Nanobody replacements against a helix-turn-helix domain from Boseongicola aestuarii

The target is a helix-turn-helix type 11 domain-containing protein from the bacterium Boseongicola aestuarii, a class of domain best known for binding DNA. Its sequence is rich in lysine and arginine.

Target sequence: MSNTKPQSKRAQLAKMIKRKSGATVETLQDHLGWQPHTIRAEISRLRRTGLVVTCTAAARGSVYKAQVHAMAGVDA

The binder is a nanobody of 114 residues, numbered here sequentially along the chain.

Starting design: DVQLQESGGGLVQAGGSLRLSCAASGSISDFFILGWWRQAPGKEREFVARIFDGDDTLLADSVKGRFTISIDSAENTLALQMNRLKPEDTAVYYCFAVDDDDYWGQGTQVTVSS

The two are predicted to dock like this:
Amino acid sequence: MSNTKPQSKRAQLAKMIKRKSGATVETLQDHLGWQPHTIRAEISRLRRTGLVVTCTAAARGSVYKAQVHAMAGVDA
Amino acid sequence: DVQLQESGGGLVQAGGSLRLSCAASGSISDFFILGWWRQAPGKEREFVARIFDGDDTLLADSVKGRFTISIDSAENTLALQMNRLKPEDTAVYYCFAVDDDDYWGQGTQVTVSS
Repeated sequence: MSNTKPQSKRAQLAKMIKRKSGATVETLQDHLGWQPHTIRAEISRLRRTGLVVTCTAAARGSVYKAQVHAMAGVDA
Repeated sequence: DVQLQESGGGLVQAGGSLRLSCAASGSISDFFILGWWRQAPGKEREFVARIFDGDDTLLADSVKGRFTISIDSAENTLALQMNRLKPEDTAVYYCFAVDDDDYWGQGTQVTVSS
């Protein structure tokens, strides 16, 4: 275990949207201090790294979720 | 400023193995995405493998079962173990790392002869 400085806002964004329910734009704004358009731009940049990110519109705003691929493939 | 340096490329006969390494100037654990892409002559750059958040791995279908991606914390390197190599695997292989920016290595040539 190392004491690195992995507190980049991009890393925080990626971890938040990795969660099973993803993250709402409001939650991302609160944690990152970014406007919605900045969140959207950074999501686009993450997609270019090979991360699959879905965006679902909901009553509380957009929900971003990254797909997890290292699961024991029940659904193959 | 982060620098990535690949090593381990070369000429190998079909069916053989190679292990690629990618060294970073900073701590490899600072990157939340680490991976490999490759580019064969006349083709677009192709995804090979990546690790997300240290333990979430994805490999391209064309290399599943033959390639393994891993982080070597003791050596501070990202590794790609390539087994059962085919001529179709011939390409320049690029190390790729992501934190606040996207970083690419210079590439290392892998040539698989039949």

The starting design has no dependable placement on the target, so none of its side chains can be assigned a partner. Its CDR1 and CDR2 mix aromatic, aliphatic and acidic residues, and its CDR3 carries a run of four aspartates, D99 to D102. Everything below, structures and outcomes alike, is computed by a structure prediction model rather than measured, and real binding may differ. The starting design is the first reference; a variant replaces it only if it is predicted to be better.

Trial 1. Two CDR3 replacements are made together, F96L and D100E. The pair is predicted to be strongly beneficial and becomes the reference. With no trusted pose beforehand, the old contacts of F96 and D100 are unknown. In the new model, L96 rests against T49 of the target and E100 lies against S8. Leucine is smaller than phenylalanine, and glutamate keeps the acid's charge on a longer side chain, but the contacts don't show which replacement matters more.

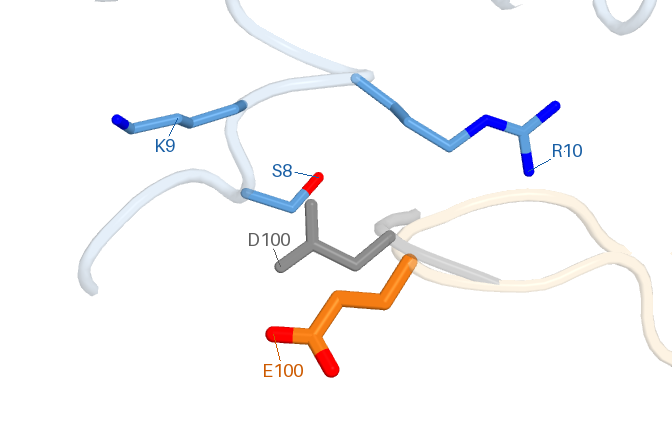
Close-up of D100E near target residues S8, K9 and R10, with the old side chain in gray, the new one in orange and the target in blue. Each close-up shows one of several predicted models, with close polar atoms joined by dashes; only those that persist from model to model count as bonds in the text.

Trial 2. The replacements are F52L in CDR2 and D101A in CDR3. Together they are predicted to be strongly deleterious, and the reference stands. In the reference, F52 packs against A14, K18 and L51 of the target, while D101 makes only marginal contact with R10 and R45. The variant has no reliable pose, so both sets of contacts are gone. One change removes an aromatic ring and the other a negative charge; either could contribute, and this trial can't separate them.

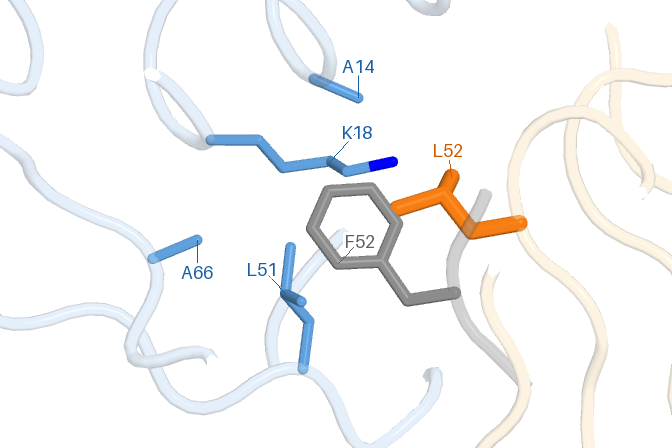
Close-up of F52L with target residues A14, K18, L51 and A66.

Trial 3. Two CDR2 positions change, F52W and L58Y. The double variant outperforms the reference in silico by a plain margin and takes its place. W52 keeps the contacts F52 had with A14, K18 and L51 and adds A66, while Y58 stays against H69, where L58 was. Elsewhere, the side chain of R50 loses a hydrogen bond to the backbone of G50. The larger aromatic surface of tryptophan probably helps, though the share owed to Y58 is unresolved.

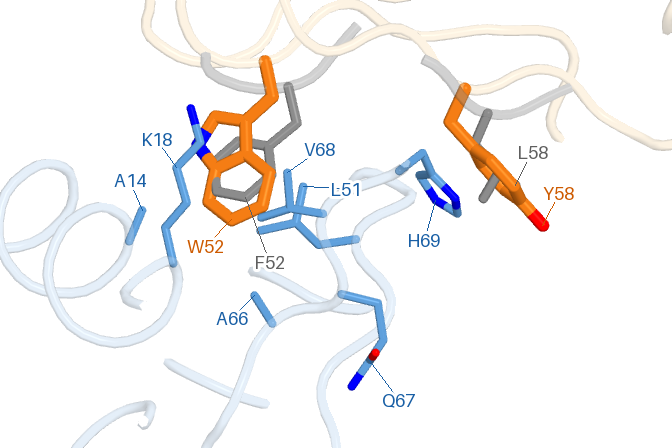
Close-up of F52W and L58Y with target residues A14, K18, L51, A66, Q67, V68 and H69.

Trial 4. The replacement is W52I, in CDR2. Alone, it is predicted to be strongly deleterious, so the reference is kept. W52 had been packing against A14, K18, L51 and A66, a patch of the target made of small and aliphatic residues plus a lysine. With isoleucine there, the model no longer places the binder with any confidence. Isoleucine is hydrophobic too, so the likely shortfall is its smaller size and lack of an aromatic ring.

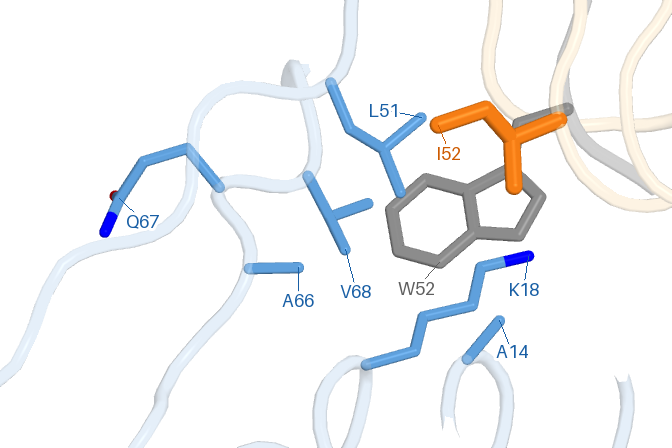
Close-up of W52I, laid onto the earlier design's pose, with target residues A14, K18, L51, A66, Q67 and V68.

Trial 5. D56N, also in CDR2, swaps an acid for its neutral amide. It is predicted to be neutral, and the reference doesn't change. D56 packs against V68 of the target; N56 makes only slight contact with K18 and V68. Other binder residues gain in this model: F47 and R50 both reach M71, and the R50 side chain hydrogen-bonds to the backbone of V68. These gains may offset the weaker contact at position 56.

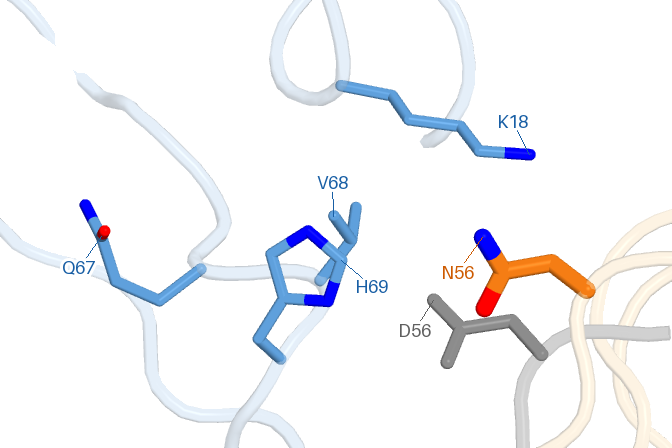
Close-up of D56N with target residues K18, Q67, V68 and H69.

Trial 6. At the neighboring position the replacement is T57V. This too is predicted to be neutral, and the reference carries on as before. T57 has only a glancing contact with H69 of the target, whereas V57 packs against M71. Valine is about the size of threonine but lacks its hydroxyl, so a contact with methionine is reasonable chemistry. It brings no discernible gain in the prediction.

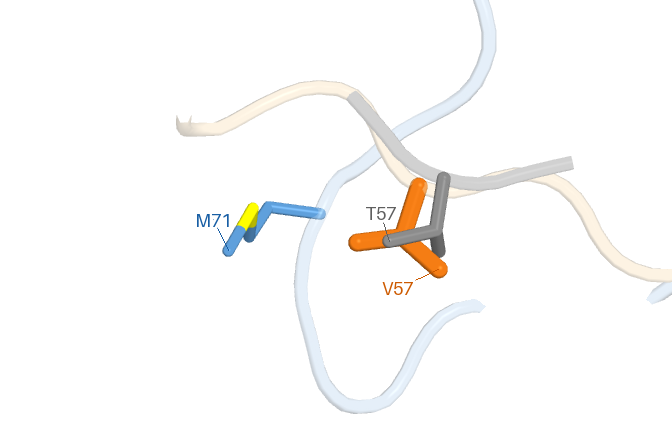
Close-up of T57V with target residue M71.

Trial 7. F32Q puts a polar amide in CDR1 where there was an aromatic ring. The variant is predicted to be strongly deleterious and is set aside. In the reference, F32 packs against R10, A11, A14 and L46, all on the target's helices. With Q32 the confident placement disappears. Glutamine is polar and has no ring, which probably makes it a poor substitute among the alanines and leucine.

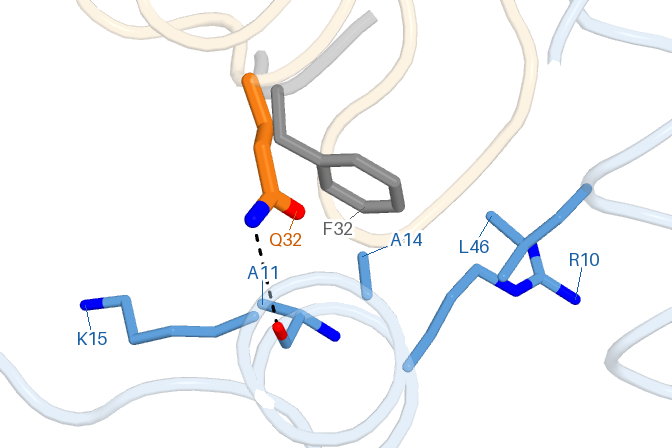
Close-up of F32Q with target residues R10, A11, A14, K15 and L46.

Trial 8. Two glycines go in together, R50G in CDR2 and D102G in CDR3. The pair underperforms the reference in silico by a large margin and is not carried forward. R50 had packed against L51 of the target, and D102 had formed a salt bridge with R10. Glycine has no side chain to do either job, and the variant has no trustworthy pose. How the loss divides between the two positions is unknown.

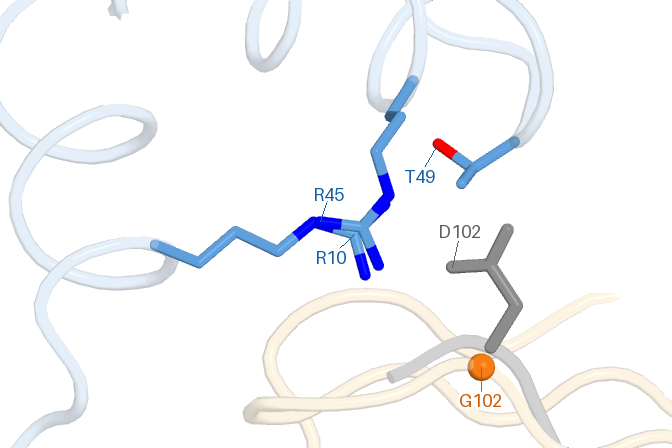
Close-up of D102G, laid onto the earlier design's pose, with target residues R10, R45 and T49.

Trial 9. Y58F removes a single hydroxyl group from CDR2. Its predicted effect is neutral, and Y58 stays in the reference. Y58 packs against H69 of the target; F58 does the same and also touches V52. The aromatic ring is common to both, so it probably supplies most of what this position offers, with the hydroxyl adding little that the prediction can detect.

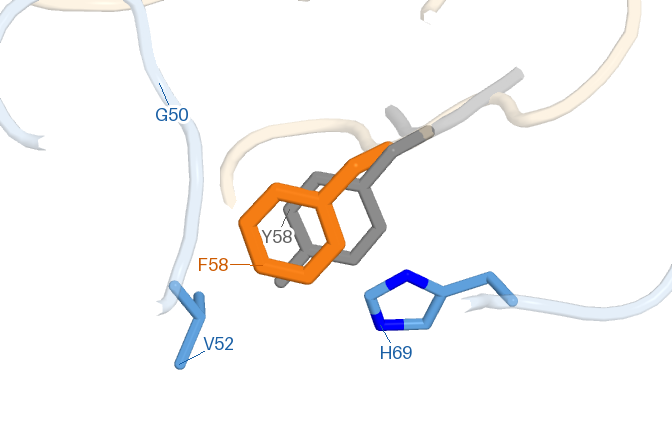
Close-up of Y58F with target residues G50, V52 and H69.

Trial 10. In CDR1, D30S trades an acid for a small polar residue. The outcome is predicted to be neutral, leaving the reference as it is. D30 packs against K5 of the target and forms a salt bridge with it, while S30 has no lasting partner. Losing an opposite-charge pair without a visible penalty suggests that this one contributes little to the predicted binding.

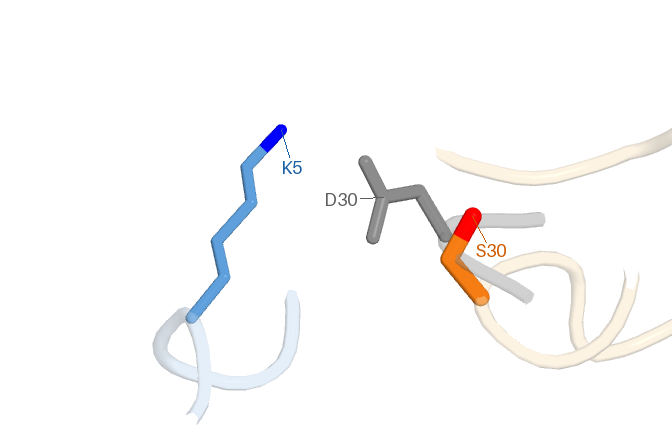
Close-up of D30S with target residue K5.

Trial 11. The same position is tested with a longer neutral side chain, D30Q. Once more the replacement is predicted to be neutral, and D30 remains. The salt bridge to K5 is lost, and Q30 finds no steady contact on the target despite its extra length. The likely reading is that position 30 tolerates polar residues with or without a charge.

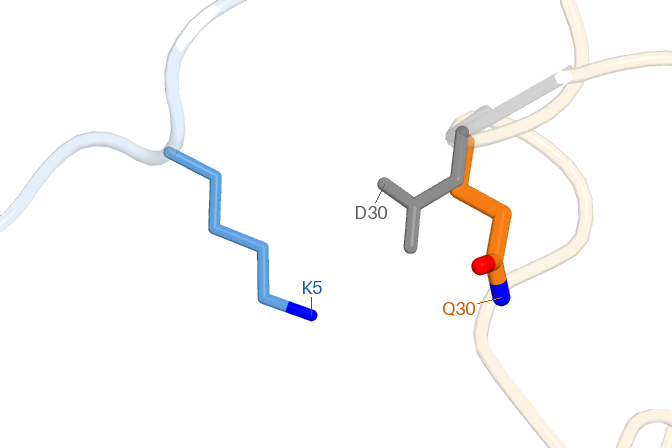
Close-up of D30Q with target residue K5.

Trial 12. I33L, in CDR1, exchanges one aliphatic side chain for its isomer. It is predicted to be beneficial by a plain margin and becomes the reference. I33 packs against T49 and L51 of the target; L33 keeps only L51. The gains lie elsewhere, as W37 now packs against G73 and V74, and F47 against M71. The differently branched side chain may allow a slightly better fit overall, but the local contacts alone don't explain the improvement.

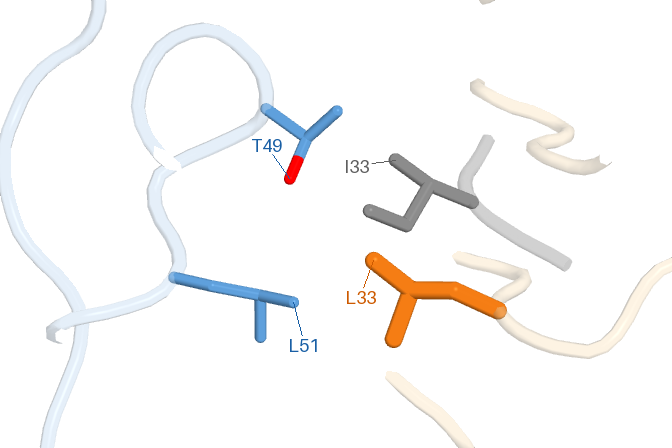
Close-up of I33L with target residues T49 and L51.

Trial 13. Two aspartates become neutral amides, D53N in CDR2 and D102Q in CDR3. The double variant is predicted to be strongly deleterious, so the reference holds. D53 had formed a salt bridge with K18 of the target, and D102 one with R10. Neither amide can form a salt bridge, and the confident pose is lost. Removing two negative charges that face basic residues is a plausible cause, but the two can't be weighed separately.

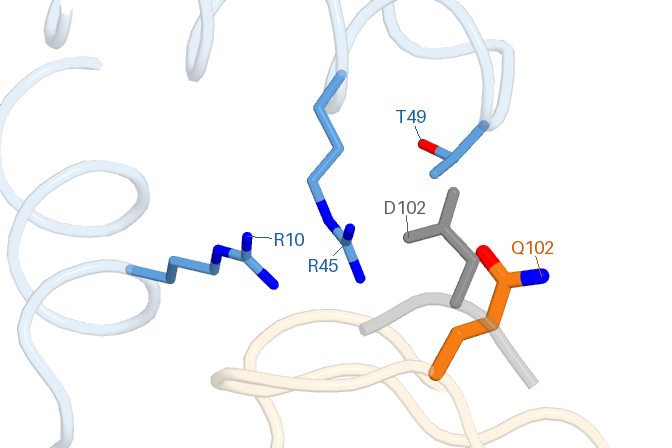
Close-up of D102Q with target residues R10, R45 and T49.

Trial 14. W52L returns to CDR2 with another aliphatic side chain. It underperforms in silico by a large margin, and W52 is retained. In the current reference, W52 packs against A14, K18, L51, A66 and V68 of the target. L52 leaves the model without a confident placement. As with isoleucine, leucine is hydrophobic but smaller and not aromatic, and that is probably why it falls short.

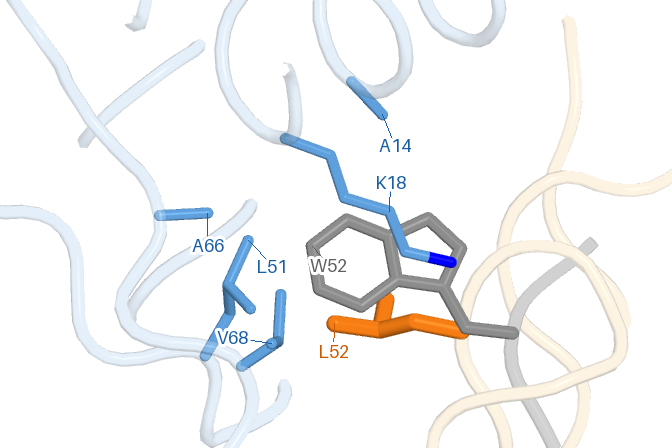
Close-up of W52L with target residues A14, K18, L51, A66 and V68.

Trial 15. The replacements are F32H in CDR1 and D101E in CDR3. Together they are predicted to be strongly deleterious, and neither is kept. F32 had packed against R10, A11, A14 and L46 of the target, and D101 had formed a salt bridge with R45. Both interactions vanish along with the reliable pose. Histidine is aromatic but more polar than phenylalanine, and glutamate keeps the charge on a longer side chain; the trial doesn't reveal which change does the damage.

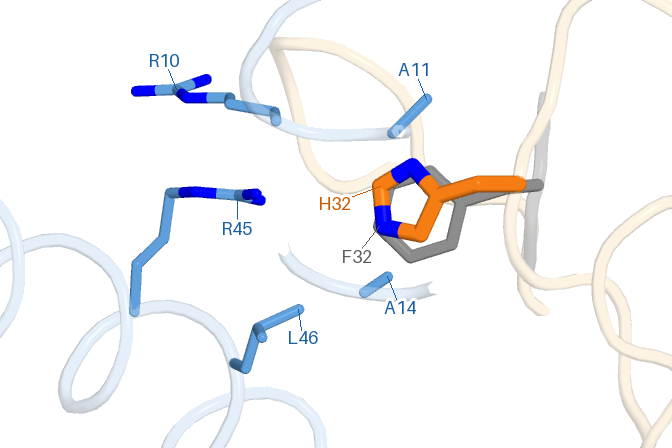
Close-up of F32H with target residues R10, A11, A14, R45 and L46.

Trial 16. V98T, in CDR3, replaces a valine with a polar residue of nearly the same size. The prediction is strongly deleterious, and V98 stays. V98 packs against T49 of the target, while T98 makes only faint contact with R10 and T49. Since size hardly changes, the added polarity is the likelier problem, though so large an effect is more than this one contact readily explains.

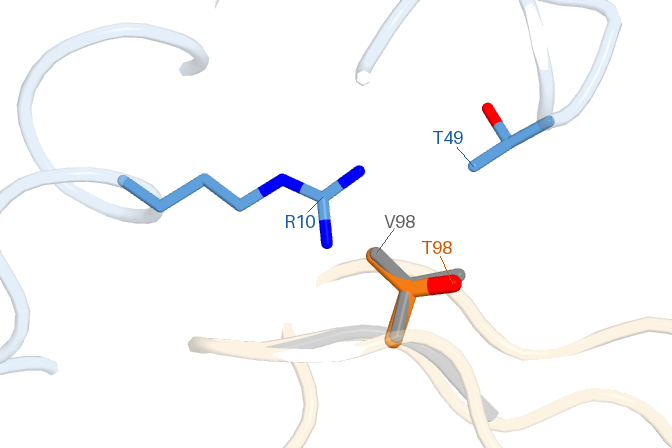
Close-up of V98T with target residues R10 and T49.

The best design is therefore the reference set in trial 12, which carries F96L, D100E, F52W, L58Y and I33L. It is predicted to be far better than the starting design, and its modelled interface is held with moderate confidence.

Final design: DVQLQESGGGLVQAGGSLRLSCAASGSISDFFLLGWWRQAPGKEREFVARIWDGDDTYLADSVKGRFTISIDSAENTLALQMNRLKPEDTAVYYCLAVDEDDYWGQGTQVTVSS

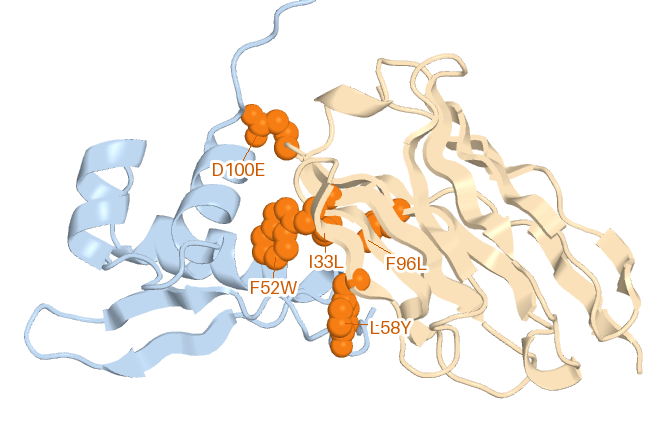
The whole final complex, with the target in pale blue, the binder in pale orange and the side chains that differ from the start as orange spheres.

What the predictions favor for this target is a hydrophobic core ringed by acids. Position 52 needs a large aromatic: phenylalanine served, tryptophan came in with an improvement, and leucine and isoleucine each failed alone. Position 32 favors phenylalanine over glutamine, and probably over histidine, which was tried only alongside D101E. Position 98 wants valine rather than threonine, and position 33 prefers leucine to isoleucine. At position 58, tyrosine and phenylalanine serve equally well against H69.

Around this core, D53, D101 and D102 pair with K18, R45 and R10 of the target. Every variant that altered them failed, but always with a second change, so keeping these acids is prudent rather than proven. The same caution applies to R50, which contacts V68 and M71 in the final model. L96 and E100 arrived together, so their separate value is open. Positions 30, 56 and 57 tolerate the changes tried and offer room for other needs. The main things to avoid are shrinking the aromatic at 52, placing polar side chains at 32 or 98, and stripping several acids at once.